Researcher: The target is UPF0102 protein Cflav_PD1599 from Verrucomicrobiota: MFHRGQVNLLAKLKTCFARKEQAEHLRRGDLGELVAKKHLRKGGLKFLTANFKSDRGEIDLIFRDGDCLVFVEVKTRSSEEWSRPAAAVDARKRRLLSQTALDYLKLLRNPQVKIRFDIVEVLLTHGEVKEIRHLPNTFPISKPYRYL

The starting design is an 80-residue minibinder: MSVVDVLARALRKYGFEVDDDVLSQVRSIARFMMDSLGSGIEELRVDDDDYDEDDNILYVYFIVSKPDEIVFVELEIEIQ

Backbone model:
Amino acid sequence: MFHRGQVNLLAKLKTCFARKEQAEHLRRGDLGELVAKKHLRKGGLKFLTANFKSDRGEIDLIFRDGDCLVFVEVKTRSSEEWSRPAAAVDARKRRLLSQTALDYLKLLRNPQVKIRFDIVEVLLTHGEVKEIRHLPNTFPISKPYRYL
Amino acid sequence: MSVVDVLARALRKYGFEVDDDVLSQVRSIARFMMDSLGSGIEELRVDDDDYDEDDNILYVYFIVSKPDEIVFVELEIEIQ
Repeated sequence: MFHRGQVNLLAKLKTCFARKEQAEHLRRGDLGELVAKKHLRKGGLKFLTANFKSDRGEIDLIFRDGDCLVFVEVKTRSSEEWSRPAAAVDARKRRLLSQTALDYLKLLRNPQVKIRFDIVEVLLTHGEVKEIRHLPNTFPISKPYRYL
Repeated sequence: MSVVDVLARALRKYGFEVDDDVLSQVRSIARFMMDSLGSGIEELRVDDDDYDEDDNILYVYFIVSKPDEIVFVELEIEIQ
């Protein structure tokens, strides 16, 4: 793909910081989300927004996969010796995520799209990414909520 | 390798011609990035690049070391 003629470049910069002495502790925040965002984009999902907040809660990342809106919870782990994989999201968190997803859909005027909830686990040790796991369609929208 | 060189190389990798006009814009973007990062940079290295052909967005990722912190950088360049 080669382009001729005038090309205009518009840049945006996103940064996140990790303190060197607290690298493992800091990775649950912005770094985990940046790494998850990059991973999902390389997997073919279209990024829409990060850190969407409403009165009801917060969603870490929102993507589109074709005609499906994908609401993503990012979980950062720094040790696996004593931890089980944290694949499950407890019922309270699922309810908050469901409510927040519906708030996002209202901003879009409740489009006729599918939705799903995914988890991305990011396993970090001493500032290094050891593993990224994408768990698609991890739970349905929580009752009593529903979406067409 | 300078940020200008990294960005020019990434554009060429994804099939964009880097003529003098584009190179001038790349220099401006590199300055914008470096100004935003501020002082105290001990090391800057390119981590990765990616291209979204649906939206024509070039992503370039850097890892920047400072005395007490590491800065992870996502530079998004929309190509119009």

Where does it sit?

Modeller: The binder's third strand pairs with the target's N8 to K20 stretch, and its second helix covers target L9, A11 and L13. Acidic residues along its first strand face target K38, R41, K42 and K46. All structures and binding outcomes here are computed predictions, not measurements.

Researcher: What happens with E17N, Y61W, F72K and V73A? Loop residue E17 grazes target R4, while strand residues Y61 and F72 touch target K38 and L31 respectively, and V73 meets target L13 and T15.

Modeller: Predicted binding is weaker, with no reliable pose. Putting charged lysine against target L31 may be costly, though nothing isolates that change.

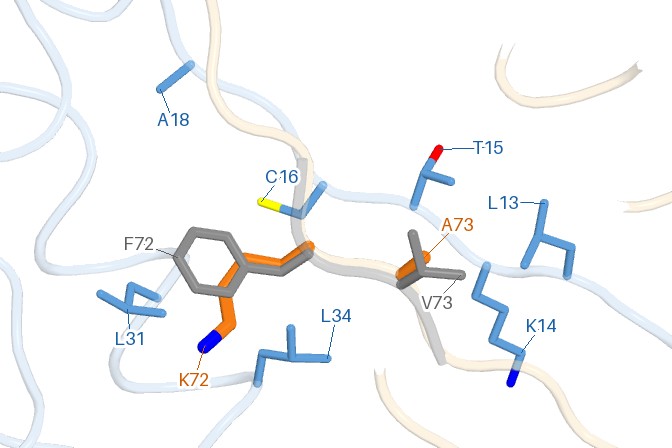
Binder F72K and V73A appear near target L13, T15 and L31, with old side chains gray, new ones orange and target residues blue. Dashes in these pictures mark polar contacts in a single prediction; the text goes by what most predictions agree on, which may be fewer bonds.

Researcher: And Y14L, E17W, E74L and I77M? Helical Y14 has no steady contact. On the third strand, E74 touches target L34 and salt-bridges target K37, and I77 rests on target L9.

Modeller: This mutant is predicted to diminish binding. Its placement is uncertain, but leucine at 74 cannot keep the salt bridge, which may contribute.

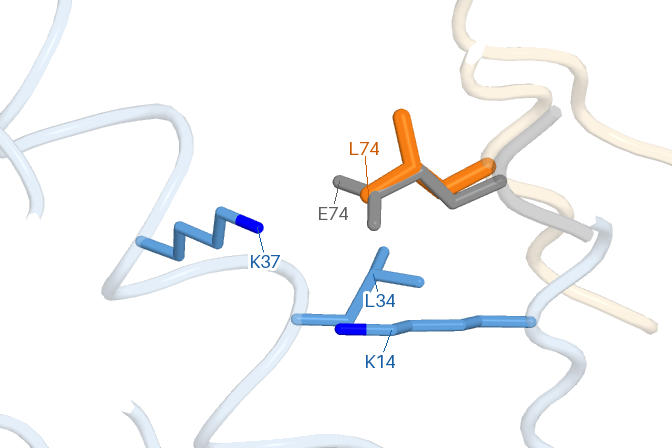
Binder E74L is shown with target K14, L34 and K37.

Researcher: What about E42K, E76D, E78D and I79N? E42 and E76 form salt bridges with target K20 and K37 respectively, E78 pairs backbones with target L10, and I79 touches target L9.

Modeller: The modelled interaction gets weaker, and no clear pose emerges. Reversing the charge at 42 or making hydrophobic position 79 polar could be responsible.

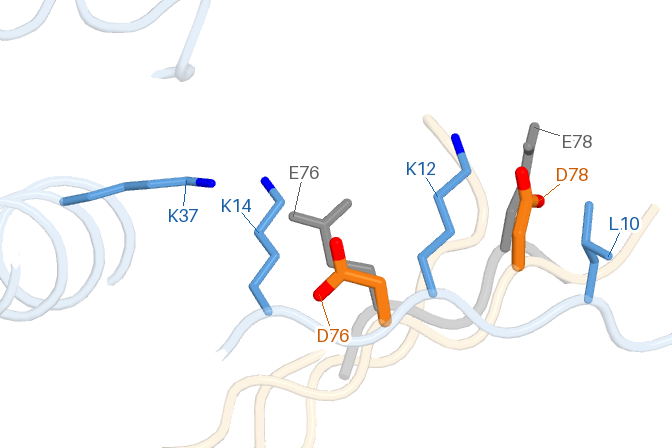
Binder E76D and E78D appear with target L10, K12 and K37.

Researcher: Next come D52W, V71I, E74D and E76Q. D52 salt-bridges target K46, V71 lies against target T15 and F17, and both glutamates reach target K37.

Modeller: They are predicted to destabilize the complex. Without a dependable structure, I can only suspect that shortening one partner of target K37 and neutralizing the other hurts.

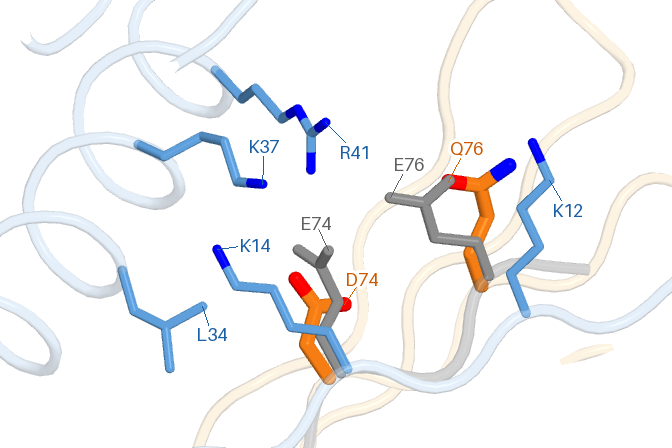
Binder E74D and E76Q are drawn near target L34, K37 and R41.

Researcher: How do F32M, D55E, P67E and F72Q fare? Helical F32 covers target L13, and F72 covers target L31. In the loops, D55 salt-bridges target K46 and P67 brushes target K20.

Modeller: They are predicted to be harmful. The new contacts are unresolved, but removing two aromatic rings plausibly costs hydrophobic packing.

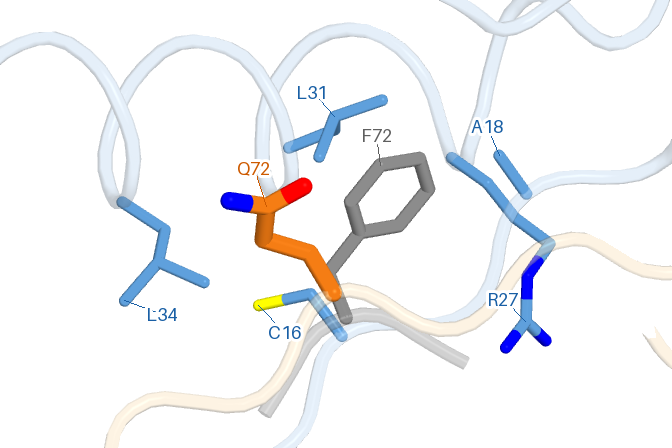
Binder F72Q is shown beside target C16, L31 and L34.

Researcher: Consider L11K, K66Q, E69I and F72W. Helical L11 grazes target L9, K66 hydrogen-bonds through its backbone to target K20, E69 touches target F17, and F72 meets target L31.

Modeller: Predicted binding weakens, leaving no trustworthy pose. Tryptophan may be too bulky at 72, or lysine at 11 may disturb the binder's own fold.

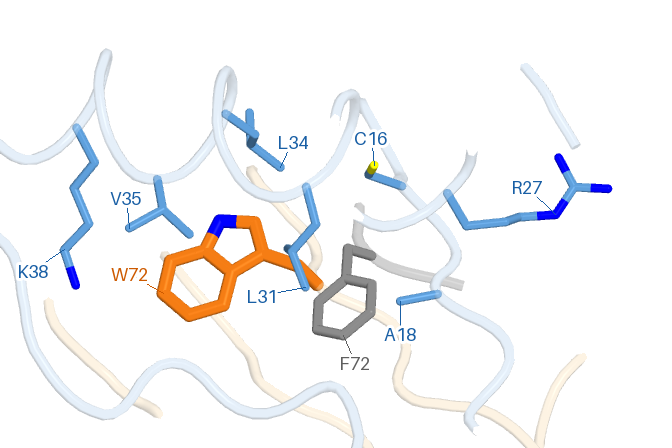
Binder F72W appears among target L31, L34 and V35.

Researcher: What of D50E, K66E, P67M and V71L? D50 salt-bridges target R41, K66 and P67 lie by target K20, and V71 contacts target T15 and F17.

Modeller: The modelled interaction is weaker, and there are no reliable contacts to explain why. One possibility is that leucine suits the strand less than beta-branched valine does.

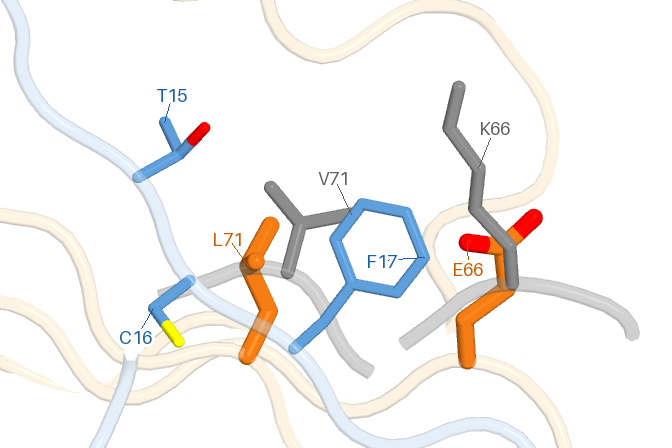
Binder V71L and K66E are shown with target T15, C16 and F17.

Researcher: And Y59L, K66A, E76K and I77L? The original strand residues contact target R41, K20, K37 and L9, in that order.

Modeller: This set is predicted to diminish binding. The geometry is uncertain, but lysine at 76 would replace attraction to target K37 with repulsion, a likely penalty.

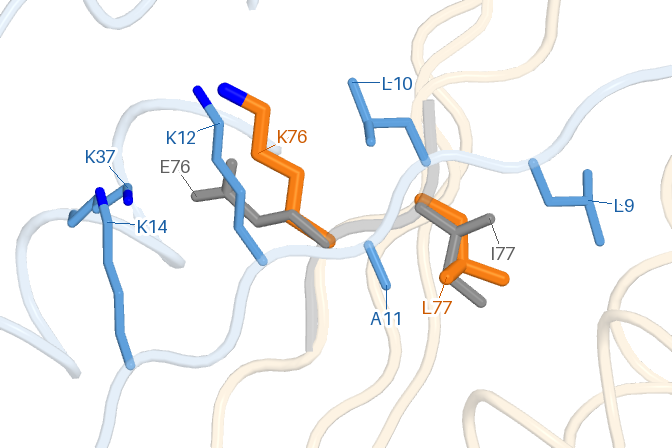
Binder E76K and I77L are laid onto the earlier design's pose beside target L9, K12 and K37.

Researcher: Take Y61W, S65N, K66Y and V73A. On the second strand, Y61 leans on target K38, S65 skims target K20 and K66 bonds to it. V73 touches target L13 and T15.

Modeller: These are predicted to be harmless, with no advantage, so the start remains the running best. W61 still meets target K38, N65 stays marginal, and Y66 keeps the backbone bond, which needs no particular side chain. A73 hardly reaches the target, but F72 gains packing on target L34 and V35, perhaps compensating.

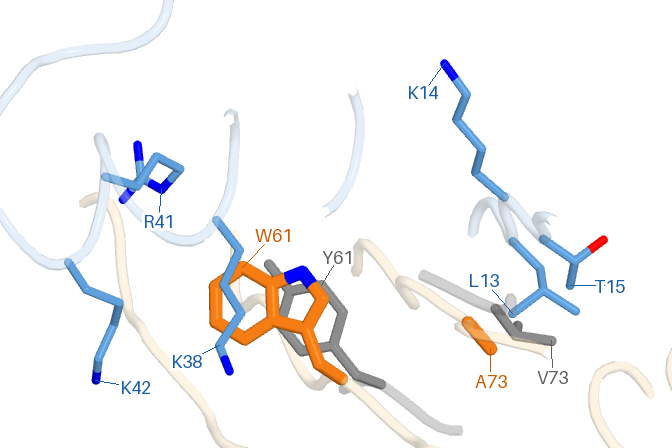
Binder V73A and Y61W appear with target L13, T15 and K38.

Researcher: What follows from L37H, Y51I, D54Q and Q80T? L37, Y51 and D54 only graze target T15, R41 and K46 respectively. Terminal Q80 pairs backbones with target N8.

Modeller: They are predicted to destabilize the complex. No pose is convincing, and such light side-chain contacts don't explain the loss.

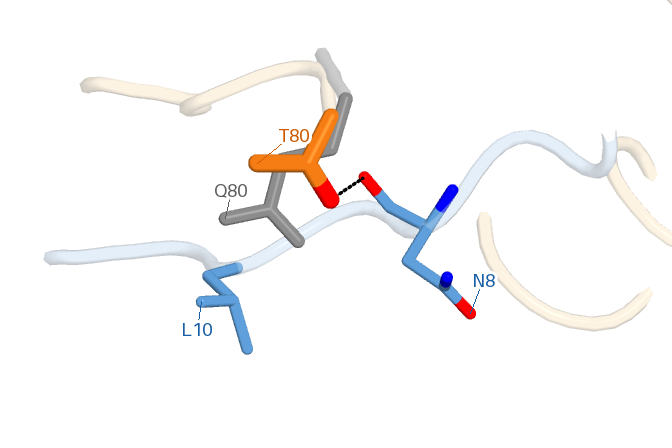
Binder Q80T is drawn beside target N8 and L10.

Researcher: How about F16Y, F32Y, D68T and E69A? Loop residue F16 lacks a steady contact, F32 covers target L13, D68 pairs backbones with target K20, and E69 touches target F17.

Modeller: Predicted binding is about the same, and the changes are not kept. Y16 reaches target H3, while Y32 and T68 preserve the old contacts. A69 gives up target F17, suggesting that contact is dispensable.

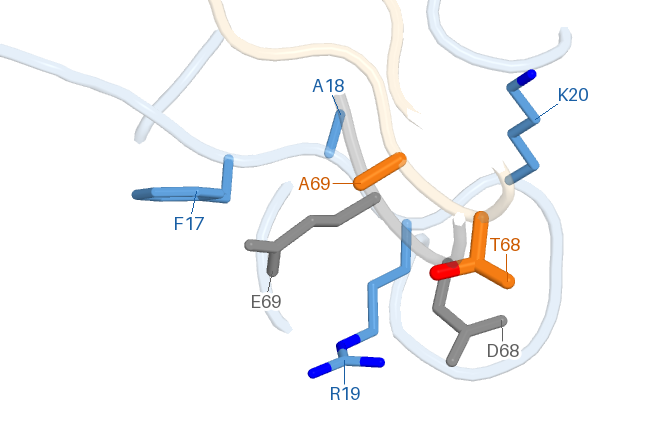
Binder E69A and D68T are shown along target F17 to K20.

Researcher: Then F32I, D50F, D54N and Y59M? F32 meets target L13, D50 and Y59 engage target R41, and D54 brushes target K46.

Modeller: The modelled interaction is essentially unchanged, so the running best stays. I32 and N54 have no steady contacts, but F50 lies against target R41 and K42, and M59 retains target R41. E76 switches its salt bridge from target K37 to R41, and D52 loses target K46. Packing along the long basic side chains may offset the losses.

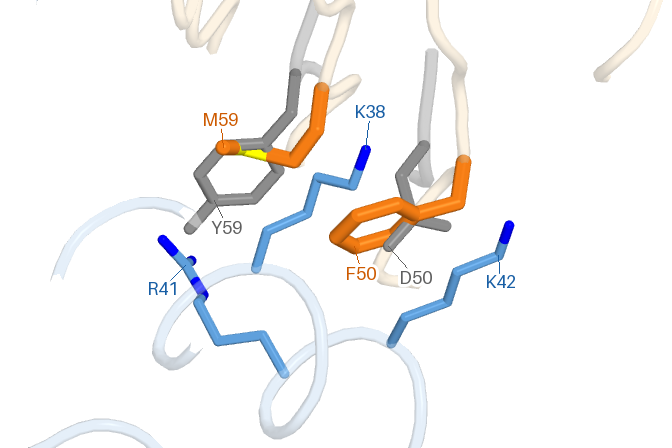
Binder D50F and Y59M appear near target K38, R41 and K42.

Researcher: What do G15P, L37M, D48N and L75M do? G15 has no steady contact, L37 skims target T15, D48 salt-bridges target K38 and K42, and L75 touches target L13.

Modeller: They are predicted to be harmful, and the pose is unsettled. Neutralizing D48 may matter, or proline may strain a loop that suits flexible glycine.

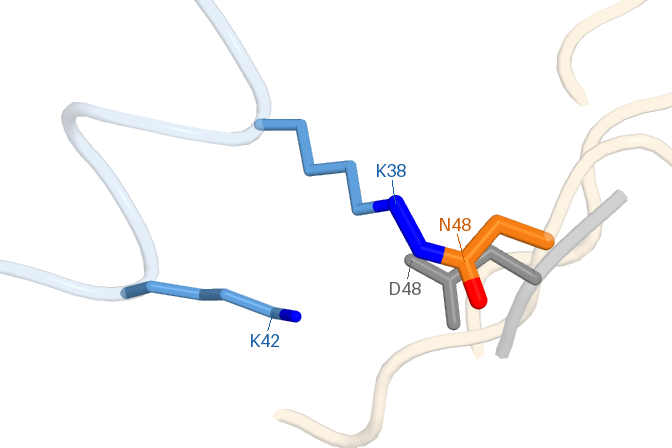
Binder D48N is shown with target K38 and K42.

Researcher: And D55E, Y61W, E69L and V73A? D55, Y61 and E69 contact target K46, K38 and F17 respectively, and V73 meets target L13 and T15.

Modeller: Predicted binding holds level, and nothing carries forward. E55 releases target K46, but binder D54 takes over that bridge. W61 stays on target K38, L69 moves to target R19, and A73 makes only glancing contact. Neighbouring acids seem able to cover for each other.

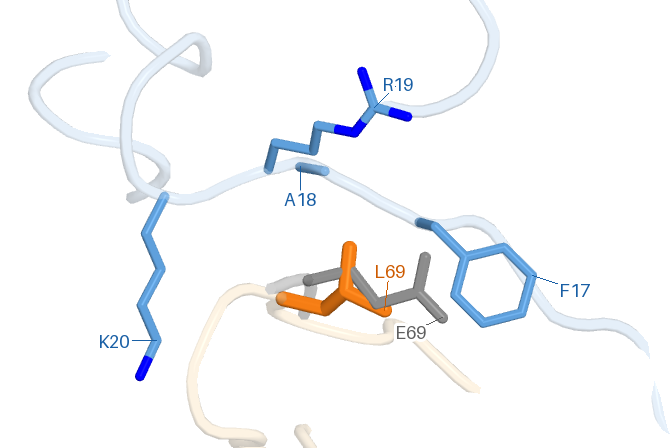
Binder E69L is drawn with target F17, R19 and K20.

Researcher: Next are F16Y, K66I, E74K and E76Q. F16 has no steady partner, K66 bonds to target K20, and both glutamates pair with target K37.

Modeller: The modelled interaction gets weaker. No arrangement is reliable, but target K37 would lose both acidic partners and face another lysine, the likeliest cause.

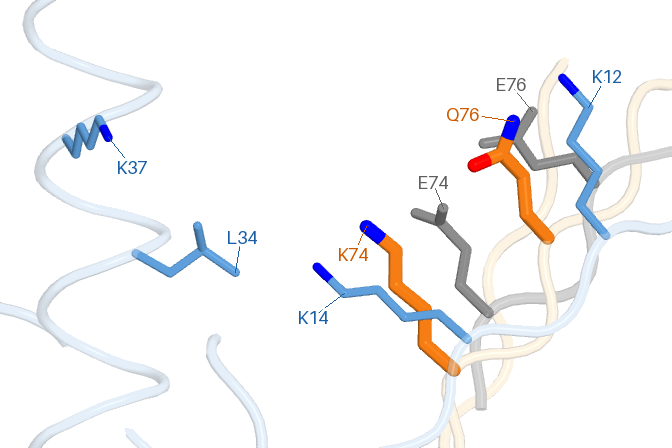
Binder E74K and E76Q appear beside target K12, K14 and K37.

Researcher: What about F16Y, Y61W, I70F and E78F? F16 lacks a steady contact and Y61 touches target K38. I70 and E78 pair backbones with target A18 and L10 respectively, and I70 also rests on target K20.

Modeller: Predicted binding is far stronger, and this mutant becomes the running best. Both phenylalanines keep the backbone bonds, while F70 adds target G127 and E128, and F78 lies against target L10 and K12. Y16 meets target H3 and V7, and W61 retains target K38. Binder G15, Y51 and S65 gain hydrogen bonds to target H3, R41 and K20, although D48 loses its bridge to target K38.

F16Y and Y61W each appeared in neutral mutants, so the broader packing near both ends of the third strand is the likelier explanation, though no change is isolated.

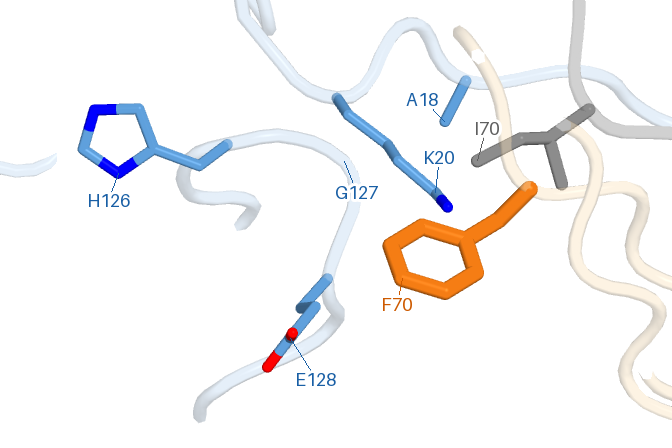
Binder I70F is shown with target A18, K20, G127 and E128.

Researcher: From that design, what do Y16Q, E17P, D47Y and D48T do? Y16 touches target H3 and V7, E17 grazes target H3 and R4, and D47 and D48 salt-bridge target K38 and K42 respectively.

Modeller: They are predicted to diminish binding greatly, so none is kept. With no credible pose, I can only infer that losing both acids, or reshaping the loop and removing its ring, is costly.

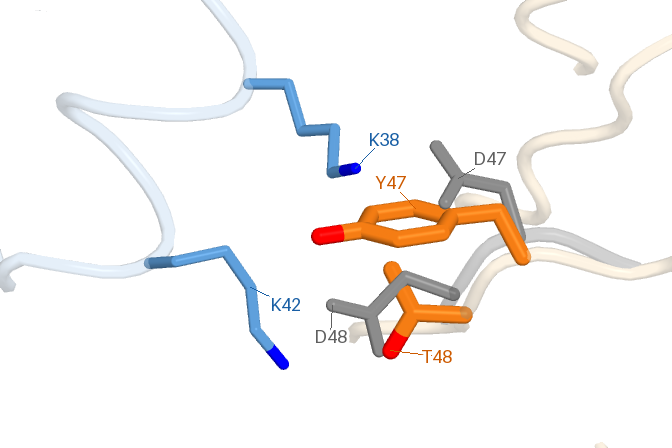
Binder D47Y and D48T are laid onto the earlier design's pose near target K38 and K42.

Researcher: And E42D, Y51L, N56G and E76D? E42 salt-bridges target K20, Y51's backbone bonds to target R41, and N56 has no steady contact. E76 pairs backbones with target K12 and salt-bridges target K37.

Modeller: Together they are predicted to boost binding, giving a new running best. L51 and D76 preserve those bonds, D42 loses its bridge, and G56 stays out of contact. Binder Y59 gains packing on target K37, which may help, but the contacts don't clearly explain the improvement.

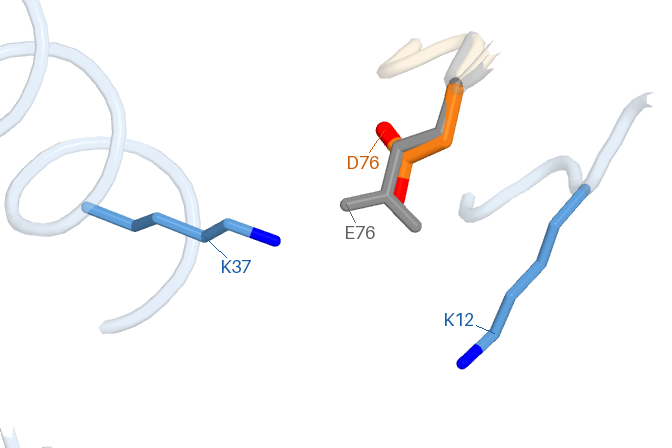
Binder E76D appears beside target K12 and K37.

Researcher: Which design is best overall?

Modeller: That last mutant, with far stronger predicted binding than the start and a confidently modelled interface. It carries F16Y, E42D, Y51L, N56G, Y61W, I70F, E76D and E78F: MSVVDVLARALRKYGYEVDDDVLSQVRSIARFMMDSLGSGIDELRVDDDDLDEDDGILYVWFIVSKPDEFVFVELDIFIQ

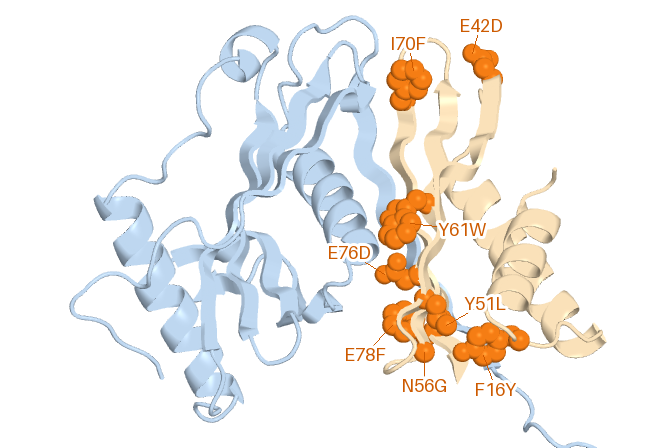
The final complex shows the target in pale blue and the binder in pale orange, with side chains that differ from the start as orange spheres.

Researcher: What does this target want from a binder?

Modeller: The predictions favor a long strand paired with target N8 to K20, with phenylalanines at binder positions 70, 72 and 78. Hydrophobic residues at 29, 71, 75, 77 and 79 cover the target strand's other face. They also favor acids at binder 74 and 76 for target K37, and at 47 and 48 for target K38 and K42. Binder positions 32, 50, 69 and 73 look more permissive.

Because changes came in groups, the warnings are inferences. Avoid replacing F72, making I79 polar, removing the charge at 48, or putting neutral or positive residues at 74 and 76, since every mutant doing so has weaker predicted binding.